Side-chain variants of a minibinder against human acyl-protein thioesterase 1

The surface that the binder covered on human acyl-protein thioesterase 1 was made up mostly of loops. It offered exposed leucine and methionine side chains, backbone groups available for hydrogen bonding, and an acidic patch. The binder, an 80-residue miniprotein, faced this surface mainly with its β-strands, with further contact from a helix.

Target sequence: MCGNNMSTPLPAIVPAARKATAAVIFLHGLGDTGHGWAEAFAGIRSSHIKYICPHAPVRPVTLNMNVAMPSWFDIIGLSPDSQEDESGIKQAAENIKALIDQEVKNGIPSNRIILGGFSQGGALSLYTALTTQQKLAGVTALSCWLPLRASFPQGPIGGANRDISILQCHGDCDPLVPLMFGSLTVEKLKTLVNPANVTFKTYEGMMHSSCQQEMMDVKQFIDKLLPPID

Starting binder sequence: GRDEKVGELKDGNVTQYIFMRYNKDGKVVRLNLQTIARDDNGNPLAFMILTYELDPDIDIDVIKDLIKEAFEEFKERVLQ

In silico complex, binder last:
Amino acid sequence: MCGNNMSTPLPAIVPAARKATAAVIFLHGLGDTGHGWAEAFAGIRSSHIKYICPHAPVRPVTLNMNVAMPSWFDIIGLSPDSQEDESGIKQAAENIKALIDQEVKNGIPSNRIILGGFSQGGALSLYTALTTQQKLAGVTALSCWLPLRASFPQGPIGGANRDISILQCHGDCDPLVPLMFGSLTVEKLKTLVNPANVTFKTYEGMMHSSCQQEMMDVKQFIDKLLPPID
Amino acid sequence: GRDEKVGELKDGNVTQYIFMRYNKDGKVVRLNLQTIARDDNGNPLAFMILTYELDPDIDIDVIKDLIKEAFEEFKERVLQ
């Protein structure tokens, strides 16, 4: 049971091969859908894990000359000093928190849920995990940045996720979201949560995309945090 | 099954990176276009990301037209 938005298709789901005792919620990037990521996760699946790849609503995107496309929130610019769609980011985060609540109601406790995403979806995953009261198992953040950076304290966050495990991944040839954005994000995350639990991995030659090694690293991270339970 | 870079188009300060995904039969099933315009300082002025889910039997000339049209439309809008 998912999707409470009449205009938005139901998430792409890779079901567990047996009773699901854990879930991954993964958020696609700008202009994409959940289908491609669901296919990627099917290739690295574990039998007890459900993978949920929702679809962003179609909306005009400022930096894309107001062309309408799937987008979690508006993107006004990609520079560190660029204005951000604060209300859109906050509303999108509330929608993701509701999706997490739905999985909890379906019997998967929130501390058995990893949140993740690519690009804009990765940014939303980080923001949601750092602002939710739901304790999560971890975050996988791919080729992205920490949105609304100035809204976070200069020291540790309060709440359920101050010790959360984070895997941040980034290509060193990314022309859209430069590697520096990823490294600055990790630097900030290490001040907000337990730095021993923040891992940064880079991939030589990778652009604004993904690669097989990255997906294997994501699999290892997921499987370590979400082991089978008897 | 992941997007692979297959080429790029460049005209002045505008670059379009072209990615394709292939199915197991070697047919293109997804086209992803990442187009960036930069100002004279190298800062992003605009970008556009377009993703097309493709019928495996699509004519290659249709794919070429999608790529060209996206590039030319972006350049025209940036010059406005």
């Amino acid at each position: 049971m998912c999707g409470n938005n009449m205009s938005t298709p139901l998430p792409a789901i890779v079901p567990a091969a047996r009773k699901a005792t854990a879930a991954v919620i993964f958020l696609h990037g700008l202009g994409d859908t959940g289908h491609g990521w669901a296919e990627a996760f099917a290739g690295i699946r574990s039998s007890h894990i459900k993978y949920i790849c929702p679809h962003a609503p179609v909306r005009p995107v400022t930096l894309n000359m107001n062309v309408a496309m799937p987008s979690w929130f508006d993107i006004i610019g990609l520079s560190p000093d660029s204005q951000e769609d604060e209300s859109g980011i906050k509303q999108a985060a509330e929608n993701i928190k509701a999706l997490i609540d739905q999985e909890v109601k379906n019997g998967i406790p929130s501390n058995r849920i990893i949140l993740g995403g690519f690009s804009q979806g990765g940014a939303l995953s980080l923001y949601t995990a750092l602002t939710t009261q739901q304790k999560l198992a971890g975050v996988t953040a791919l080729s992205c940045w920490l949105p609304l950076r100035a809204s976070f304290p200069q020291g540790p966050i309060g709440g359920a996720n101050r010790d959360i495990s984070i895997l941040q991944c980034h290509g060193d040839c990314d022309p859209l979201v430069p590697l520096m954005f990823g490294s600055l994000t990790v630097e900030k995350l290490k001040t907000l949560v337990n730095p021993a639990n923040v891992t940064f991995k880079t991939y030589e030659g990778m652009m604004h995309s993904s690669c097989q090694q990255e997906m294997m690293d994501v699999k290892q991270f997921i499987d370590k945090l979400l082991p089978p339970i008897d | 099954g992941r997007d692979e870079k297959v080429g790029e188009l460049k005209d002045g300060n505008v670059t379009q990176y072209i990615f394709m995904r292939y199915n197991k039969d070697g047919k293109v099933v997804r086209l992803n276009l990442q187009t960036i315009a930069r100002d004279d300082n190298g800062n992003p002025l605009a970008f556009m990301i377009l993703t097309y889910e493709l019928d495996p039997d699509i004519d290659i000339d249709v794919i070429k037209d999608l790529i060209k049209e996206a590039f030319e439309e972006f350049k025209e809008r940036v010059l406005q």

All structures and binding changes described here were predicted by computation, and none was observed experimentally. Each variant was built on and compared with the baseline, meaning the best design up to that point.

Variant 1. The variant combining Ala46 to Lys and Thr51 to Ser was predicted to keep about the affinity of the baseline. Both positions lay on the binder's fourth strand. Ala46 had only grazed target Leu63, and the lysine found no steady partner. Serine retained the hydroxyl group of threonine and its hydrogen bond to the backbone of target Gly31. The pair therefore seemed to leave the local chemistry largely intact, and neither edit was carried forward.

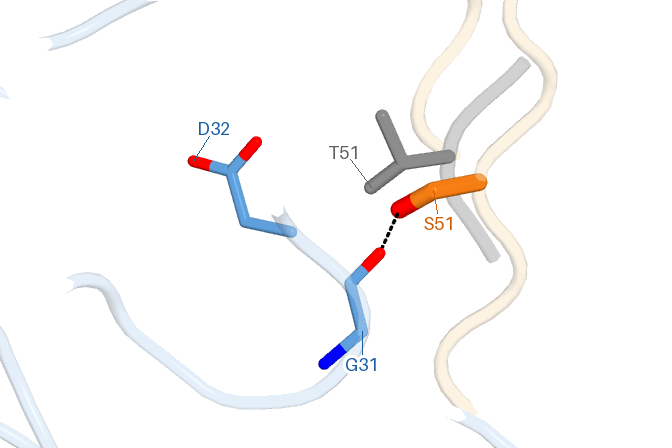
Thr51 to Ser beside target Gly31 and Asp32, with the old side chain in gray, the new one in orange and target residues in blue. These views use one predicted model apiece and draw its polar contacts as dashes; some don't hold up in repeat predictions, and the text doesn't count them.

Variant 2. Introduced into the baseline, Gln34 to His produced a large loss in predicted binding. On the third strand, Gln34 had packed against target Leu176 and His208 and formed a hydrogen bond to the His208 backbone. The new histidine made only glancing contact with His208. Its shorter, more rigid side chain probably could not place a polar group where the glutamine amide had reached. Gln34 was kept.

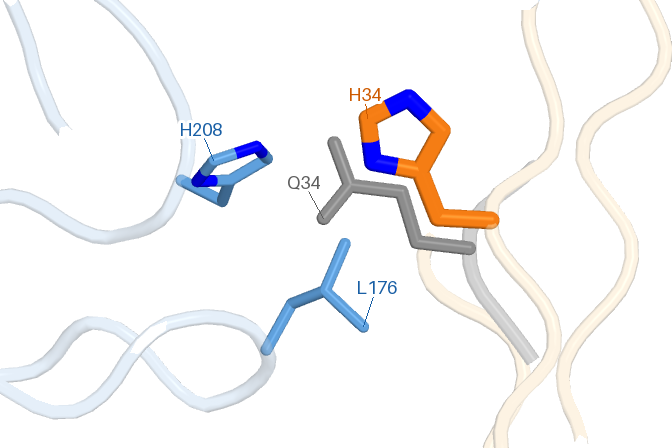
Gln34 to His, shown with target Leu176 and His208.

Variant 3. The Gln34 to Ile variant was compared with the baseline, and its predicted binding was judged far worse. Isoleucine still rested against target His208, but it lost the contact with Leu176 and had no polar side-chain group for the hydrogen bond. Although β-branched residues generally suit strands, that preference apparently did not make up for the missing interactions, and the edit was dropped.

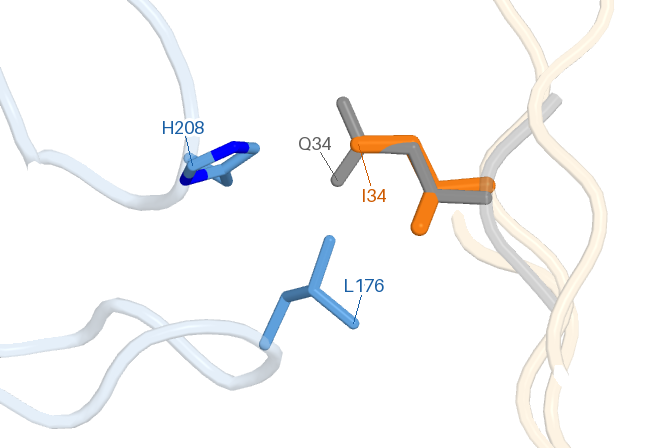
Gln34 to Ile, shown with target Leu176 and His208.

Variant 4. The Arg2 to Val form of the binder was predicted to grip the target far more tightly. In the loop at the binder's amino terminus, Arg2 had scarcely reached target Ser210, whereas valine packed against both Ser210 and Cys211. A compact nonpolar side chain plausibly fitted this target loop better than a long, charged one. Elsewhere, binder Phe19 gained contact with target Met207 and Ser209, and binder Arg21 formed a hydrogen bond to the backbone of target Gly36, although binder Ile36 lost its packing. This variant became the baseline.

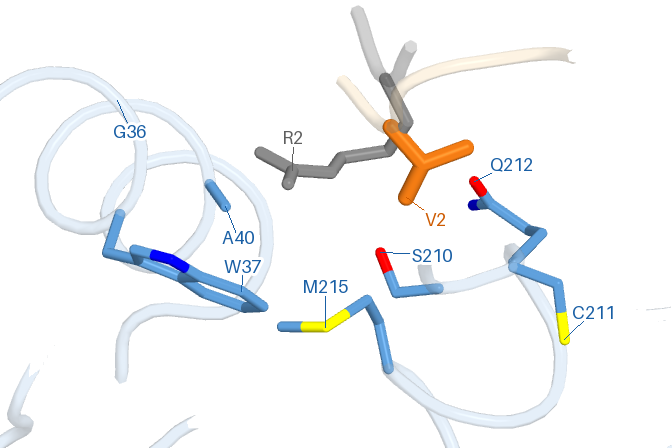
Arg2 to Val among target residues including Trp37, Ser210, Cys211 and Gln212.

Variant 5. As far as predicted binding went, Gln34 to Leu was strongly detrimental. Leucine preserved the packing against target Leu176 and His208 but could not form the hydrogen bond to the His208 backbone. Histidine, isoleucine and leucine had all lost that bond and all fared far worse, however much packing they retained. This suggested that the amide's hydrogen bond was the main contribution of Gln34, which stayed in place.

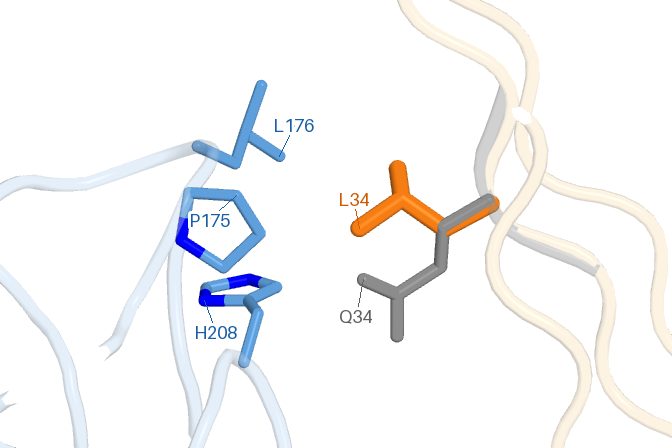
Gln34 to Leu next to target Pro175, Leu176 and His208.

Variant 6. The Arg77 to Gly variant was predicted to lose affinity for the target. From the binder's helix, Arg77 had lain against target Met65 and Val67, an example of a long charged residue supplying packing surface. Glycine left only marginal contact with Met65. The loss may have reflected both the missing side chain and the tendency of glycine to destabilize helices. The baseline was unchanged.

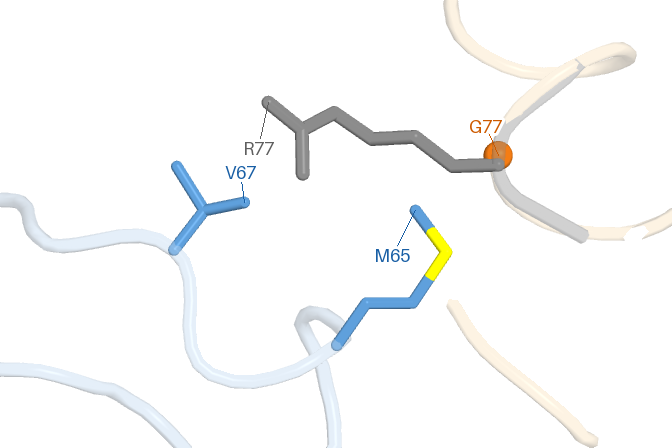
Arg77 to Gly beside target Met65 and Val67.

Variant 7. Placed in the baseline, Arg21 to Tyr produced a loss in computed binding. This second-strand position exchanged its hydrogen bond to the backbone of target Gly36 for one to target Ser209. The binder's amino terminus also changed partners: it gained hydrogen bonds through Gly1 and Glu4, but Val2 lost its packing and Asp3 its bond to target Ser209. The aromatic ring may have displaced this segment from a more favorable position. Arg21 was retained.

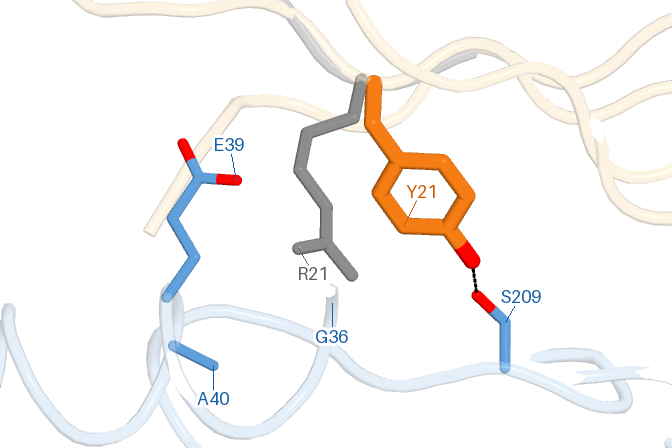
Arg21 to Tyr with target Gly36, Glu39, Ala40 and Ser209.

Variant 8. The variant carrying Leu45 to Val and Phe47 to His was assessed against the baseline, and its modelled binding was judged worse. On the fourth strand, residue 45 only brushed target Leu63 in either form. Phe47 had contacted target Leu30, Leu63, Ile75 and Leu78, with a backbone-to-backbone hydrogen bond to Leu63. Histidine gained a hydrogen bond to target Asn64 but gave up Ile75, Leu78 and the backbone bond. A polar ring probably suited this hydrophobic patch poorly, although the effects of the two edits were not separated. Neither was kept.

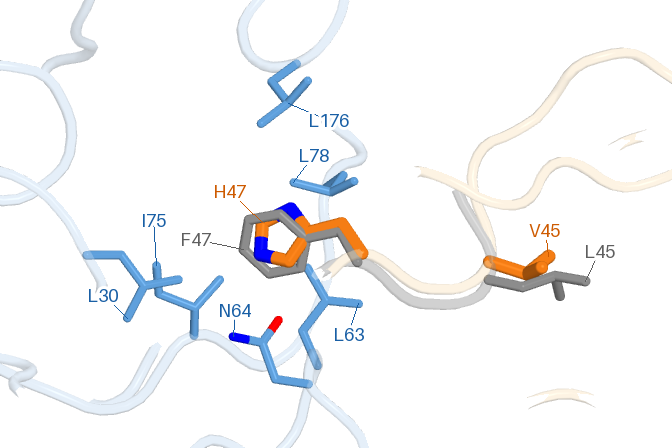
Phe47 to His and Leu45 to Val with target Leu30, Leu63, Asn64, Ile75, Leu78 and Leu176.

Variant 9. The Asp3 to Glu form of the binder was expected to hold the target less tightly. Both residues bonded to target Ser209 through their own backbone, so the direct contact did not explain the result. Other interactions disappeared, including those of binder Val2 with target Ser210 and binder Arg21 with target Gly36, which hinted that the longer side chain shifted the terminal loop. Asp3 remained.

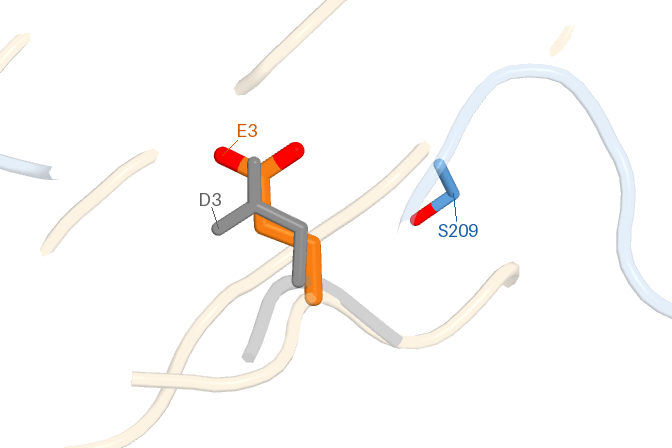
Asp3 to Glu beside target Ser209.

Variant 10. For predicted binding to the target, the combination of Lys5 to Tyr and Val29 to Ile was beneficial. On the first strand, tyrosine packed against target Met207 as lysine had, but with an aromatic face, generally a good partner for methionine. On the third strand, Val29 had made no steady contact, and isoleucine only just reached target Glu39. Binder Tyr17 also gained contact with target Leu176. The gain could not be assigned to either edit alone, and both entered the new baseline.

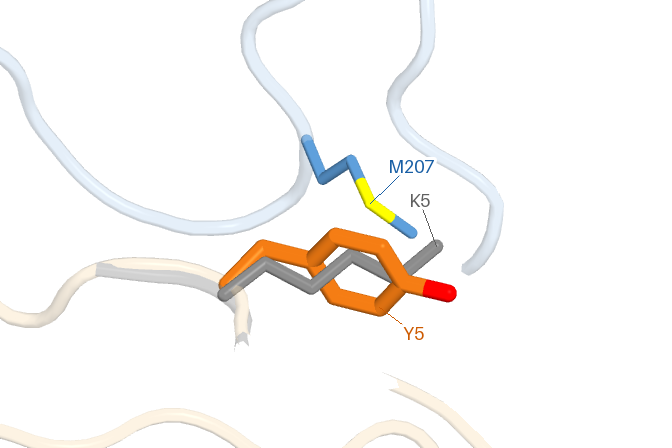
Lys5 to Tyr beside target Met207.

Variant 11. The Arg30 to Tyr variant was computed to lose affinity for the target. Arg30, on the third strand, had formed a salt bridge with target Asp32. The uncharged tyrosine could not replace it and merely skimmed target His35, Gly36 and Glu39. New hydrogen bonds from binder Glu53 and Arg77 apparently did not compensate, and the edit was discarded.

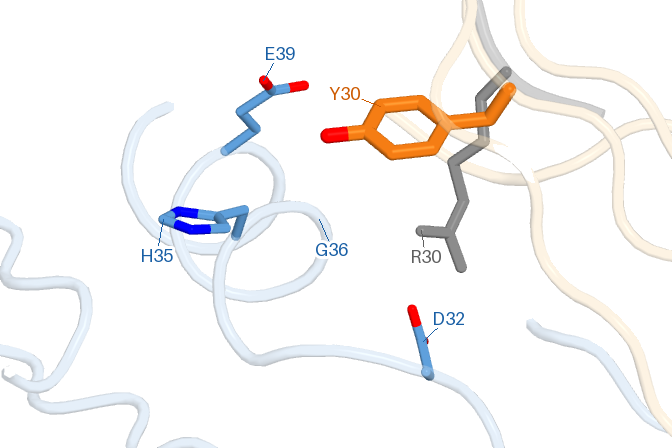
Arg30 to Tyr with target Asp32, His35, Gly36 and Glu39.

Variant 12. Introduced into the baseline, Arg30 to Asn reduced predicted binding. The short, neutral asparagine lost the salt bridge to target Asp32 and made no lasting contact of its own. As with tyrosine, the hydrogen bond from binder Arg21 to target Gly36 also disappeared. Similar losses with such different replacements suggested that the position needed the charge and reach of arginine, which was kept.

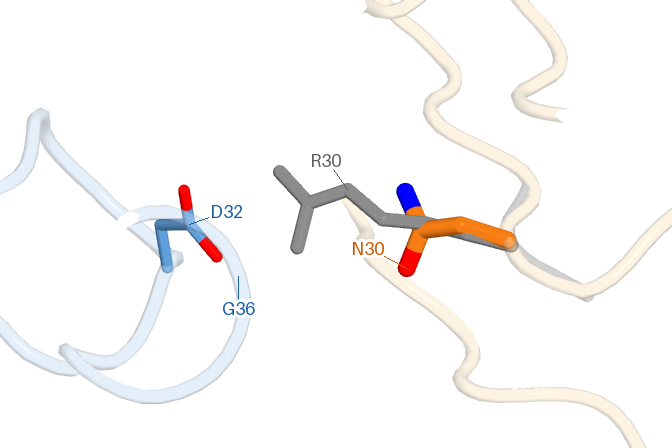
Arg30 to Asn with target Asp32 and Gly36.

Variant 13. The Phe47 to Leu variant was compared with the baseline, and its predicted binding was judged better. Leucine kept both the packing and the backbone hydrogen bond with target Leu63, while exchanging target Leu30 and Ile75 for Leu176. Binder Gly1 gained a backbone hydrogen bond to target Glu39, and binder Ile49 gained contact with target Gly31. Taken with the histidine variant, this suggested that nonpolar character and backbone pairing mattered more here than an aromatic ring. The variant became the baseline.

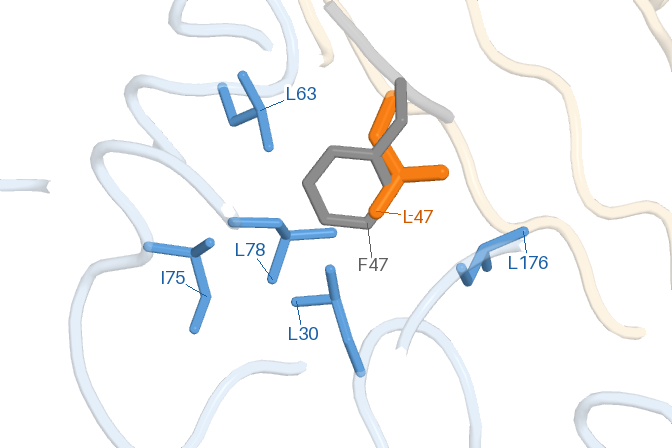
Phe47 to Leu among target Leu30, Leu63, Ile75, Leu78 and Leu176.

Variant 14. The Val2 to Tyr form of the binder was predicted to grip the target about as tightly as the baseline. Tyrosine maintained the packing against target Ser210 and Cys211 and extended it to Gln212, while binder Gly1 lost its hydrogen bond to target Glu39. These changes may have offset each other. The site appeared to accept a larger uncharged residue without benefit, and Val2 was retained.

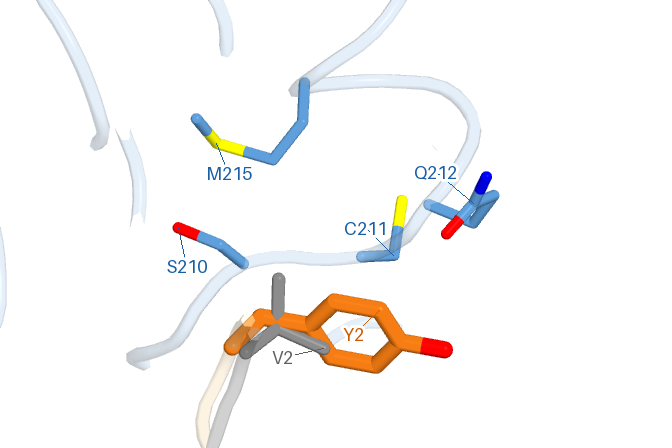
Val2 to Tyr with target Ser210, Cys211, Gln212 and Met215.

The best design overall was variant 13, which carried Arg2 to Val, Lys5 to Tyr, Val29 to Ile and Phe47 to Leu. Its predicted binding was far better than that of the starting design, and its interface was modelled with confidence.

Final binder sequence: GVDEYVGELKDGNVTQYIFMRYNKDGKVIRLNLQTIARDDNGNPLALMILTYELDPDIDIDVIKDLIKEAFEEFKERVLQ

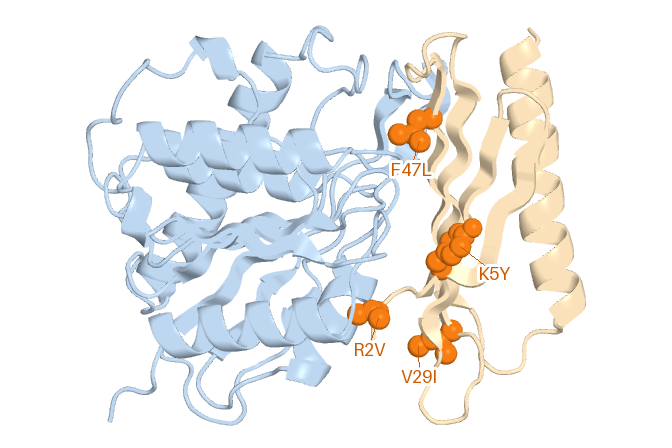
The final complex, with the target in pale blue, the binder in pale orange and the side chains that differ from the start as orange spheres.

Overall, the predictions favored a binder that combined specific polar anchors with uncharged packing against the target's loops. The anchors were glutamine at binder position 34 for the backbone of target His208, arginine at 30 for target Asp32, and arginine at 21 for target Gly36 and Glu39. For packing, they favored valine or tyrosine at 2 against target Ser210 and Cys211, leucine at 47 against target Leu63 and Leu176, and the long arginine side chain at 77 over target Met65 and Val67. Tyrosine at 5, against target Met207, was favored jointly with isoleucine at 29. The predictions argued most strongly against giving up the amide at 34 or leaving arginine at 2. They also disfavored neutral replacements at 30, tyrosine at 21, glycine at 77, glutamate at 3 and, at least alongside valine at 45, a polar ring at 47.